Q: The target is a DUF1508 domain-containing protein from Bradyrhizobium, possibly just one domain of it: MPEIEVYTGRYEREHGHPPAGRRFWHFSLVSETGALLYEVKLNEQMIYPAALERARATAEQRKAARIIVEP

The starting design is a 77-residue minibinder: NPPPTARRLLRQLRRARRRYPRILREPGFRKAFNDTLRRVRRFAAKNGPDAVGSPEIRELDYDFEGLVDGLERRAAE

In silico complex, binder last:
């Protein structure tokens, strides 16, 4: 199974720390060329590991190459 | 930036409630707001409203940041 990359740079630049806390997480799922394939916007507040797990499952389904953690 | 305190977080929570009264009636946002408020009040009662430097108050600050970002995003929809 190919590994889907997770990019946190935008989040960290905006917030000054790695993804942390309970949030209404927003992920952009992009192709190998960087095209936006899908957005995962959670409607409940949850910790990052749980939110990322959902994003990974969707990224696999959508065949995304990268998950971008939005600020 | 000054470190977070329960007194500051309570003030910020009251401000958020005034700004987003309709969105905070939605179950997900209402739960998140009420949970954060309860935890900040509990922290203040245990440690004092001006206590700084603990992992717990830092976590509450992050949770508040997440709540506000969620409210702002929902308001733009």
């Amino acid at each position: 199974m190919p590994e889907i990359e997770v990019y946190t740079g935008r989040y960290e630049r905006e917030h000054g720390h790695p993804p942390a806390g309970r949030r209404f997480w927003h992920f952009s799922l992009v192709s190998e060329t960087g095209a936006l394939l899908y957005e995962v916007k959670l409607n409940e507040q949850m910790i990052y590991p749980a939110a990322l797990e959902r994003a990974r499952a969707t990224a696999e389904q959508r065949k995304a190459a990268r998950i971008i953690v939005e600020p | 930036n000054p470190p977070p305190t329960a007194r500051r977080l309570l003030r910020q929570l009251r401000r958020a409630r005034r700004r987003y009264p309709r969105i905070l009636r939605e179950p997900g946002f209402r739960k998140a707001f009420n949970d954060t408020l309860r935890r900040v009040r509990r922290f203040a009662a245990k440690n004092g409203p001006d206590a700084v430097g603990s992992p717990e108050i830092r976590e509450l600050d992050y949770d508040f940041e997440g709540l506000v970002d969620g409210l702002e995003r929902r308001a733009a929809e």

Where do they meet?

A: The site centres on the target's R22, R23 and F24, with Q45 alongside, all in loops. From binder helix 2, F29 and A32 rest against F24, and A32 also meets Q45. From binder helix 3, Y62 lies against H17 and A20, D63 hydrogen-bonds with R22 and Q45, and E65 and D69 form salt bridges with R23. Binder E65 also hydrogen-bonds to H15, and binder R73 to the backbone of F24 and P71. Every structure and binding outcome here is computed, and none is measured.

Q: The first step makes two mutations in binder helix 3, D63→L and D69→E. What happens?

A: The pair comes out far behind in the prediction, with no reliable placement on the target. Leucine's side chain cannot make D63's hydrogen bond to the target's R22 backbone, while glutamate keeps D69's charge but may reach R23 differently. Either could be responsible.

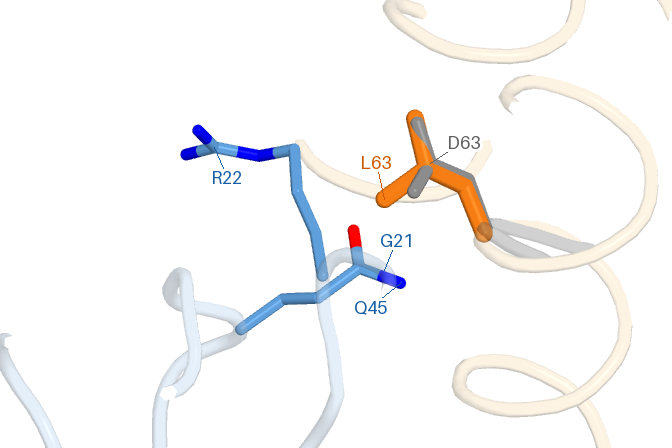
D63→L is overlaid on the earlier pose near target G21, R22 and Q45, with the old side chain gray, the new one orange and target residues blue. These views use one predicted model apiece and draw its polar contacts as dashes; some don't hold up in repeat predictions, and the text doesn't count them.

Q: What about E77→Q, at the binder's tail?

A: Predicted binding stays about level, so the mutation is not kept. E77 only grazes target K41, and glutamine has no lasting contact, suggesting that this charge contributes little here.

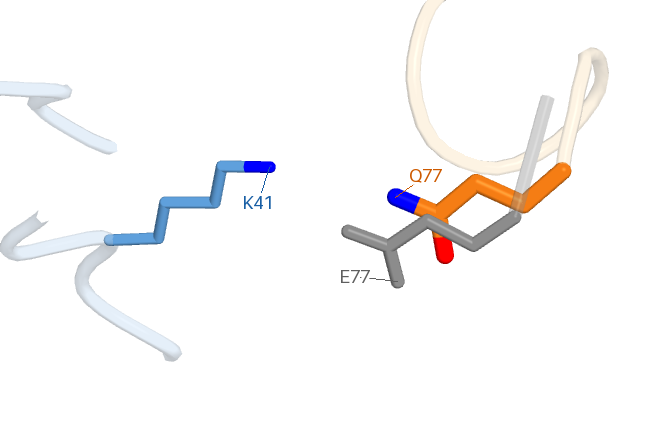
E77→Q is shown with target K41.

Q: And A32→D, in helix 2?

A: It is predicted to diminish binding sharply. Alanine sits against target F24 and Q45, whereas the aspartate variant has no convincing bound arrangement. A larger, charged group probably fits poorly beside the aromatic ring, where it would have to shed water.

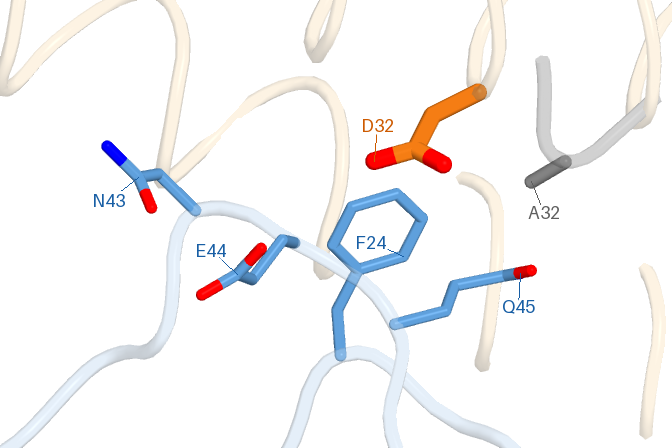
A32→D appears with target F24, N43, E44 and Q45.

Q: How do L67→K in helix 3 and E77→K at the tail fare?

A: They fall far behind in the prediction, and the complex becomes uncertain. L67 lightly brushes target F24 and Q45, as E77 does K41. Lysines may be repelled by a site already bearing R22, R23 and K41, though their separate effects are unknown.

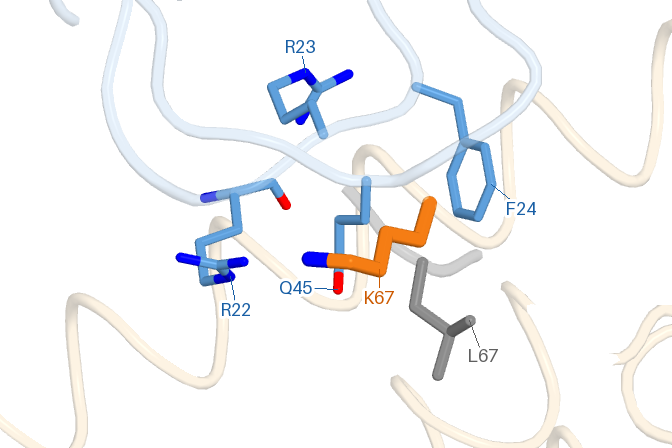
L67→K is laid onto the earlier pose beside target R22, R23, F24 and Q45.

Q: Suppose G28→M in helix 2 comes with L67→H?

A: A large loss of binding is predicted, with no dependable pose. Both original residues skim target F24, and G28 also skims N43. Methionine may need more room than glycine leaves, or the more polar histidine may be a poor substitute for leucine.

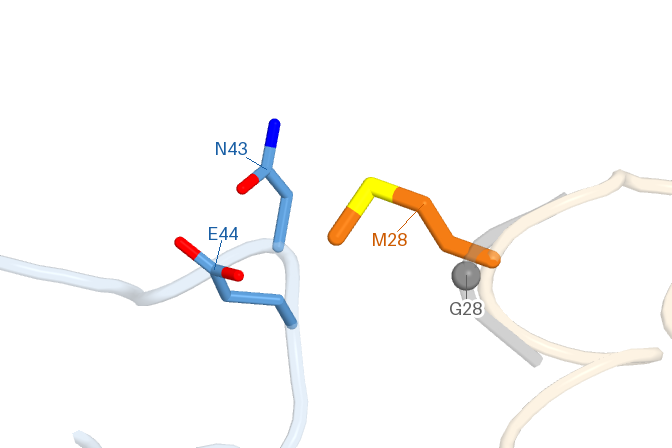
G28→M is overlaid on the earlier pose near target N43 and E44.

Q: What do D63→P and G70→K do in helix 3?

A: Together they are predicted to diminish binding greatly, leaving the binder's position unresolved. Proline removes the side chain that bonds to target R22 and tends to disrupt helices. Lysine adds bulk and charge where G70 just reaches target F24. This step cannot separate those possible costs.

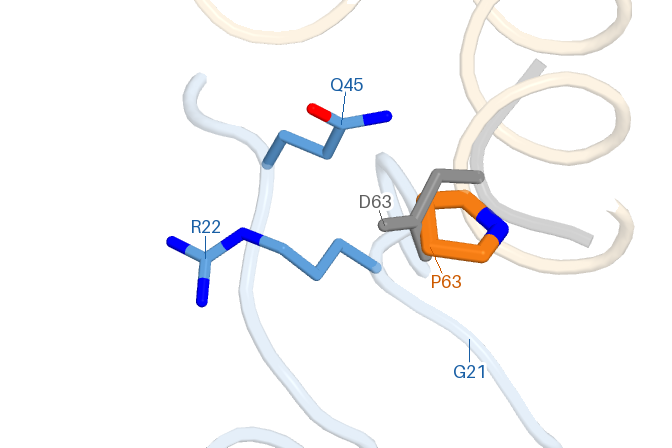
D63→P is set on the earlier pose with target G21, R22 and Q45.

Q: What about R39→V in helix 2 with L67→F?

A: The prediction hardly moves, and neither is kept. Valine makes no regular contact and removes a positive charge near target R22, which brings no evident benefit in this pairing. Phenylalanine stays peripheral, brushing target R22 and Q45, so another hydrophobic residue seems tolerable at 67.

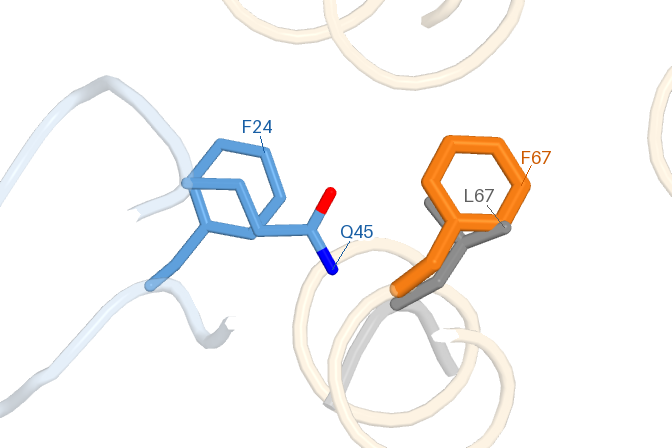
L67→F is shown with target F24 and Q45.

Q: And G66→K, in helix 3?

A: That comes out far behind in the prediction, without a credible docking. G66 faintly contacts target R22, R23, F24 and Q45, right at the centre of the site. Having no side chain probably lets the helix approach closely, which lysine would obstruct.

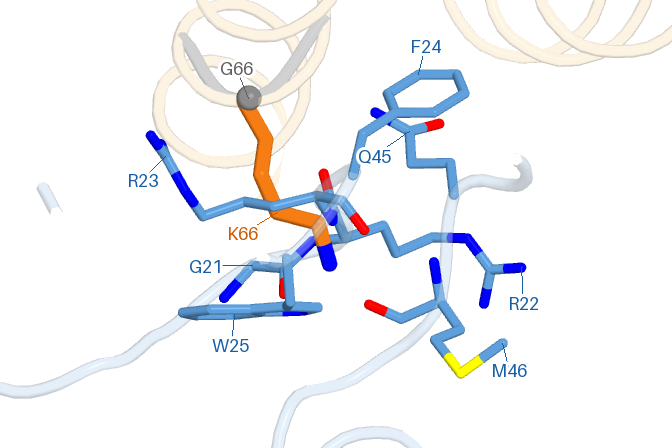
G66→K is overlaid on the earlier pose among target residues including R22, R23, F24 and Q45.

Q: How does pairing L67→E with D69→E turn out?

A: Predicted binding drops steeply, and no clear pose emerges. One glutamate puts charge where leucine borders target F24; the other lengthens the side chain paired with target R23. Each variant so far with a polar residue at 67 has fallen behind, but always with a second mutation present.

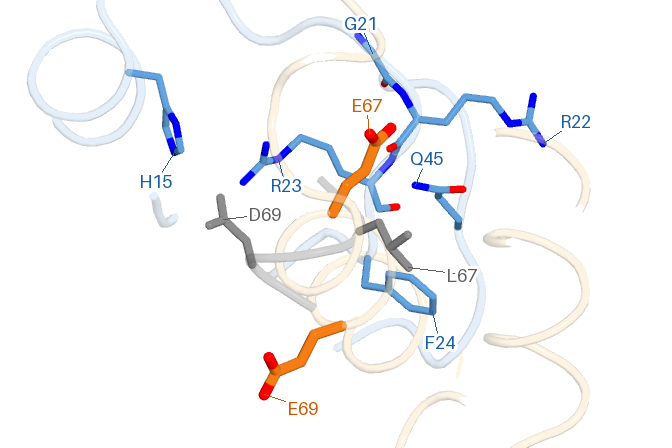
L67→E and D69→E are laid onto the earlier pose near target residues including R22, R23 and F24.

Q: What happens with G53→D, in a binder loop, and D61→E, in helix 3?

A: The pair comes out ahead in the prediction and replaces the start as the working design. Neither position has a sustained target contact before or after, so the contacts do not explain the gain.

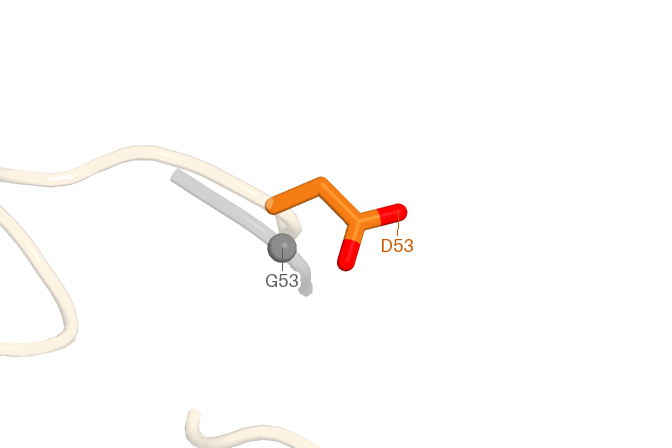
G53→D is shown with no target residue close enough to draw.

Q: From there, what of E59→S and D63→Q, both in helix 3?

A: They are predicted to diminish binding severely, and the binder cannot be placed with confidence. E59 has no regular target partner, while D63 engages target R22 and Q45. That makes the longer, uncharged glutamine the likelier cause, although it is not tested alone.

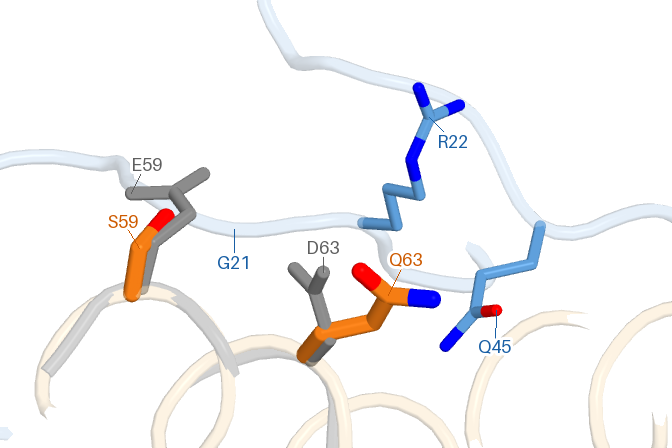
D63→Q and E59→S are set on the earlier pose with target G21, R22 and Q45.

Q: And F29→K in helix 2 with D69→S?

A: This variant lands far behind in the prediction, its placement uncertain. It gives up both the aromatic ring against target F24 and the acid that pairs with target R23. Either loss could matter.

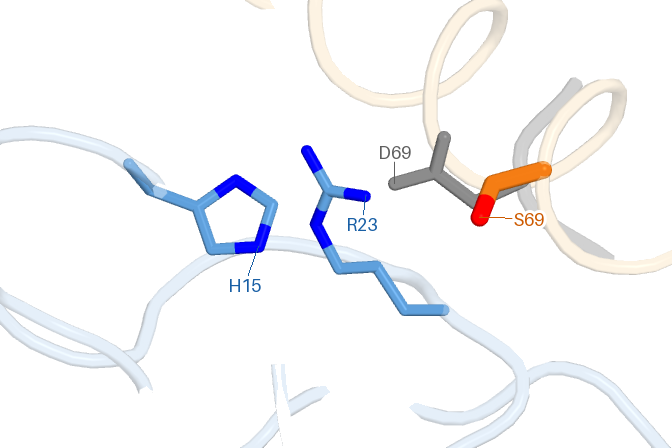
D69→S appears with target H15 and R23.

Q: What if F29→K is paired with E65→S, in helix 3?

A: Predicted binding again falls heavily, with no trustworthy pose. In the working design, E65 only grazes target H17 and R23. Suspicion therefore rests on the shared loss of F29's hydrophobic contact, though neither step isolates it.

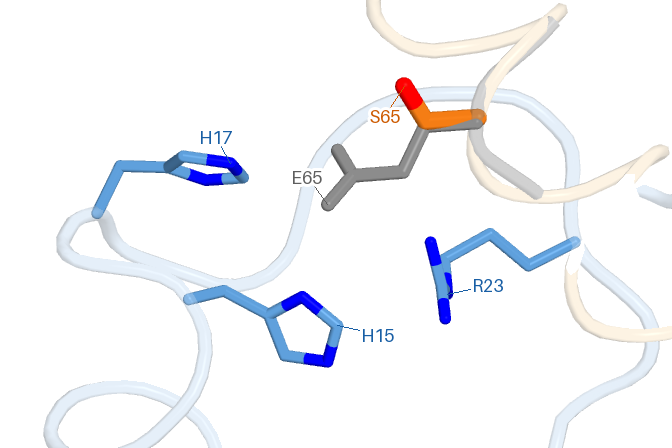
E65→S is overlaid on the earlier pose near target H15, H17 and R23.

Q: How does Y62→A, in helix 3, fare?

A: It is predicted to boost binding greatly and joins the working design. Tyrosine lies against target H17 and A20, while alanine has no persistent contact. Elsewhere, binder L67 settles against target F24, binder D63 loses its hydrogen bond to the R22 backbone, and binder R73 nears the like-charged R23. These mixed changes do not readily explain the gain, but the bulky ring may have hindered the overall fit.

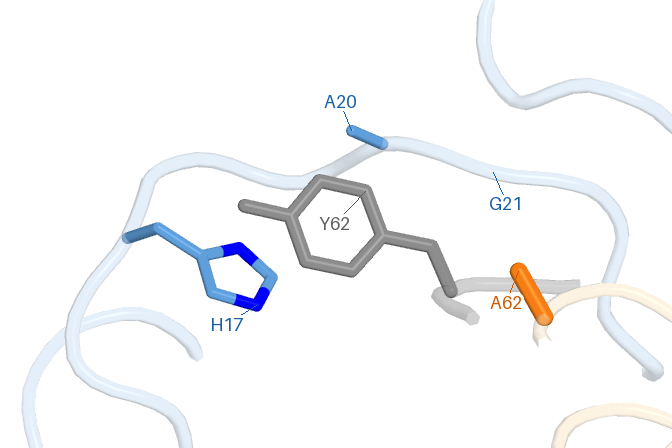
Y62→A is shown with target H17, A20 and G21.

Q: What about the helix 3 neighbours G66→W and L67→S?

A: They come out far behind in the prediction, with no well-defined complex. Tryptophan probably crowds the place where glycine skims target R22, F24 and Q45, consistent with the lysine result. Serine also removes the leucine now resting on F24, so the cost may be shared.

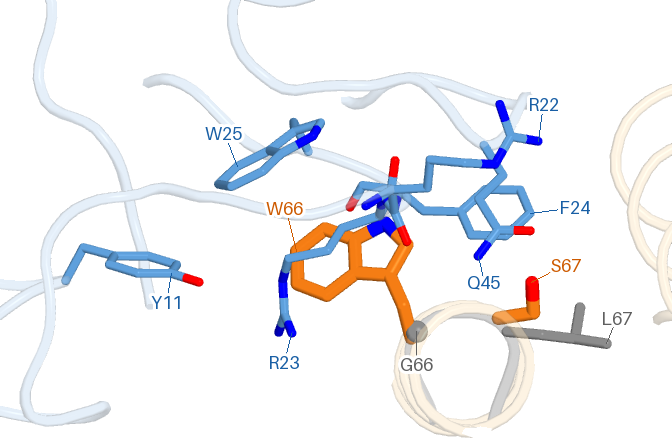
G66→W and L67→S are laid onto the earlier pose among target residues including R22, F24 and Q45.

Q: And N34→D in helix 2 together with A62→L?

A: These are predicted to boost binding, and both enter the working design. Position 34 has no stable target contact either way, but L62 nestles against target A20 and G21. Binder D63 regains its bond to the R22 backbone, binder R73 is no longer close to R23, and binder L67 loses its packing against F24. Leucine may suit this stretch of loop better than a rigid ring does, although D34 could also contribute.

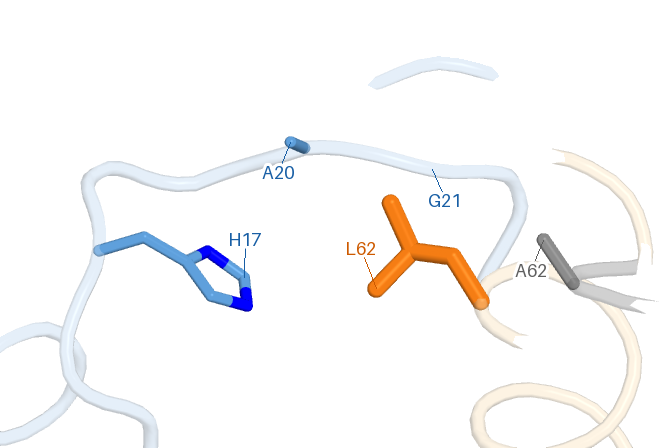
A62→L appears with target H17, A20 and G21.

Q: What do Q12→R, in helix 1, and L62→E do?

A: They come out behind in the prediction and are not kept. Position 12 has no consistent target contact in either form. Glutamate loses leucine's contact with target A20 and G21, which offer it no countercharge. Binder D63 loses its R22 backbone bond and binder D69 its packing against R23, while binder L67 returns to F24. Position 62 is the more plausible cause, but is not isolated.

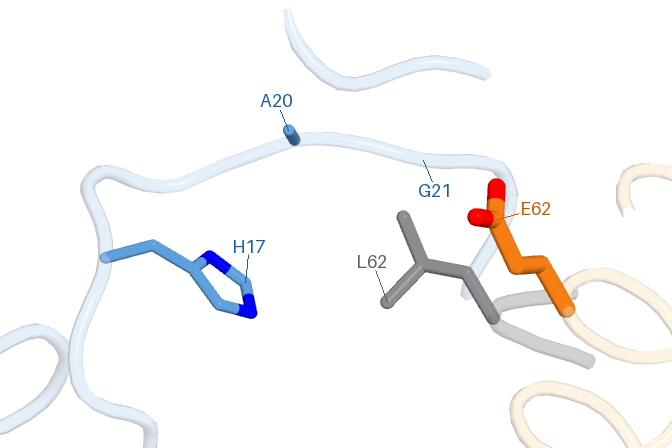
L62→E is shown with target H17, A20 and G21.

Q: Which design is best overall?

A: The one carrying N34→D, G53→D, D61→E and Y62→L, which comes out far ahead of the start in the prediction: NPPPTARRLLRQLRRARRRYPRILREPGFRKAFDDTLRRVRRFAAKNGPDAVDSPEIRELELDFEGLVDGLERRAAE

Its interface is modelled with confidence and includes a salt bridge from binder E77 to target K41.

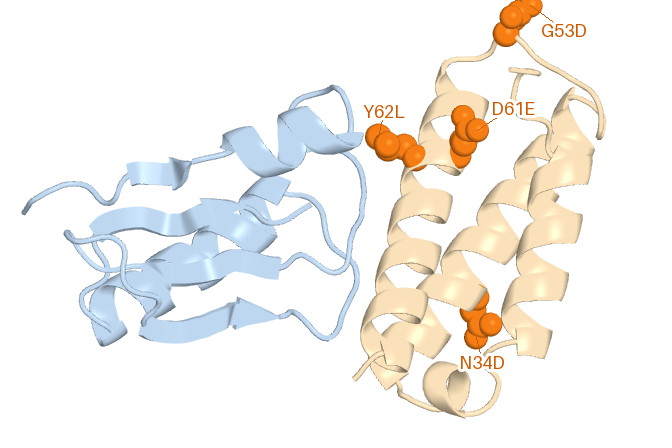
The whole final complex shows the target in pale blue and the binder in pale orange, with side chains that differ from the start as orange spheres.

Q: So what does this target want from a binder?

A: The predictions favor a nonpolar surface against target F24, supplied by the binder's aromatic F29 and small A32, with glycine at 66 apparently allowing a close approach. Beside it, they favor keeping binder D63 for target R22 and Q45, and binder D69 for target R23. Support for F29 and both aspartates comes from paired mutations. Binder R73 bonds to the target backbone and rests on H26, but is never varied.

At binder position 62, alanine is strongly preferred to tyrosine, and the best design has leucine against target A20 and G21. That design also carries acids at 34, 53 and 61, whose roles the contacts leave unexplained. The predictions argue most directly against aspartate at 32 and lysine at 66. Less directly, they argue against replacing F29, D63 or D69, putting glutamate at 62, or making 67 polar.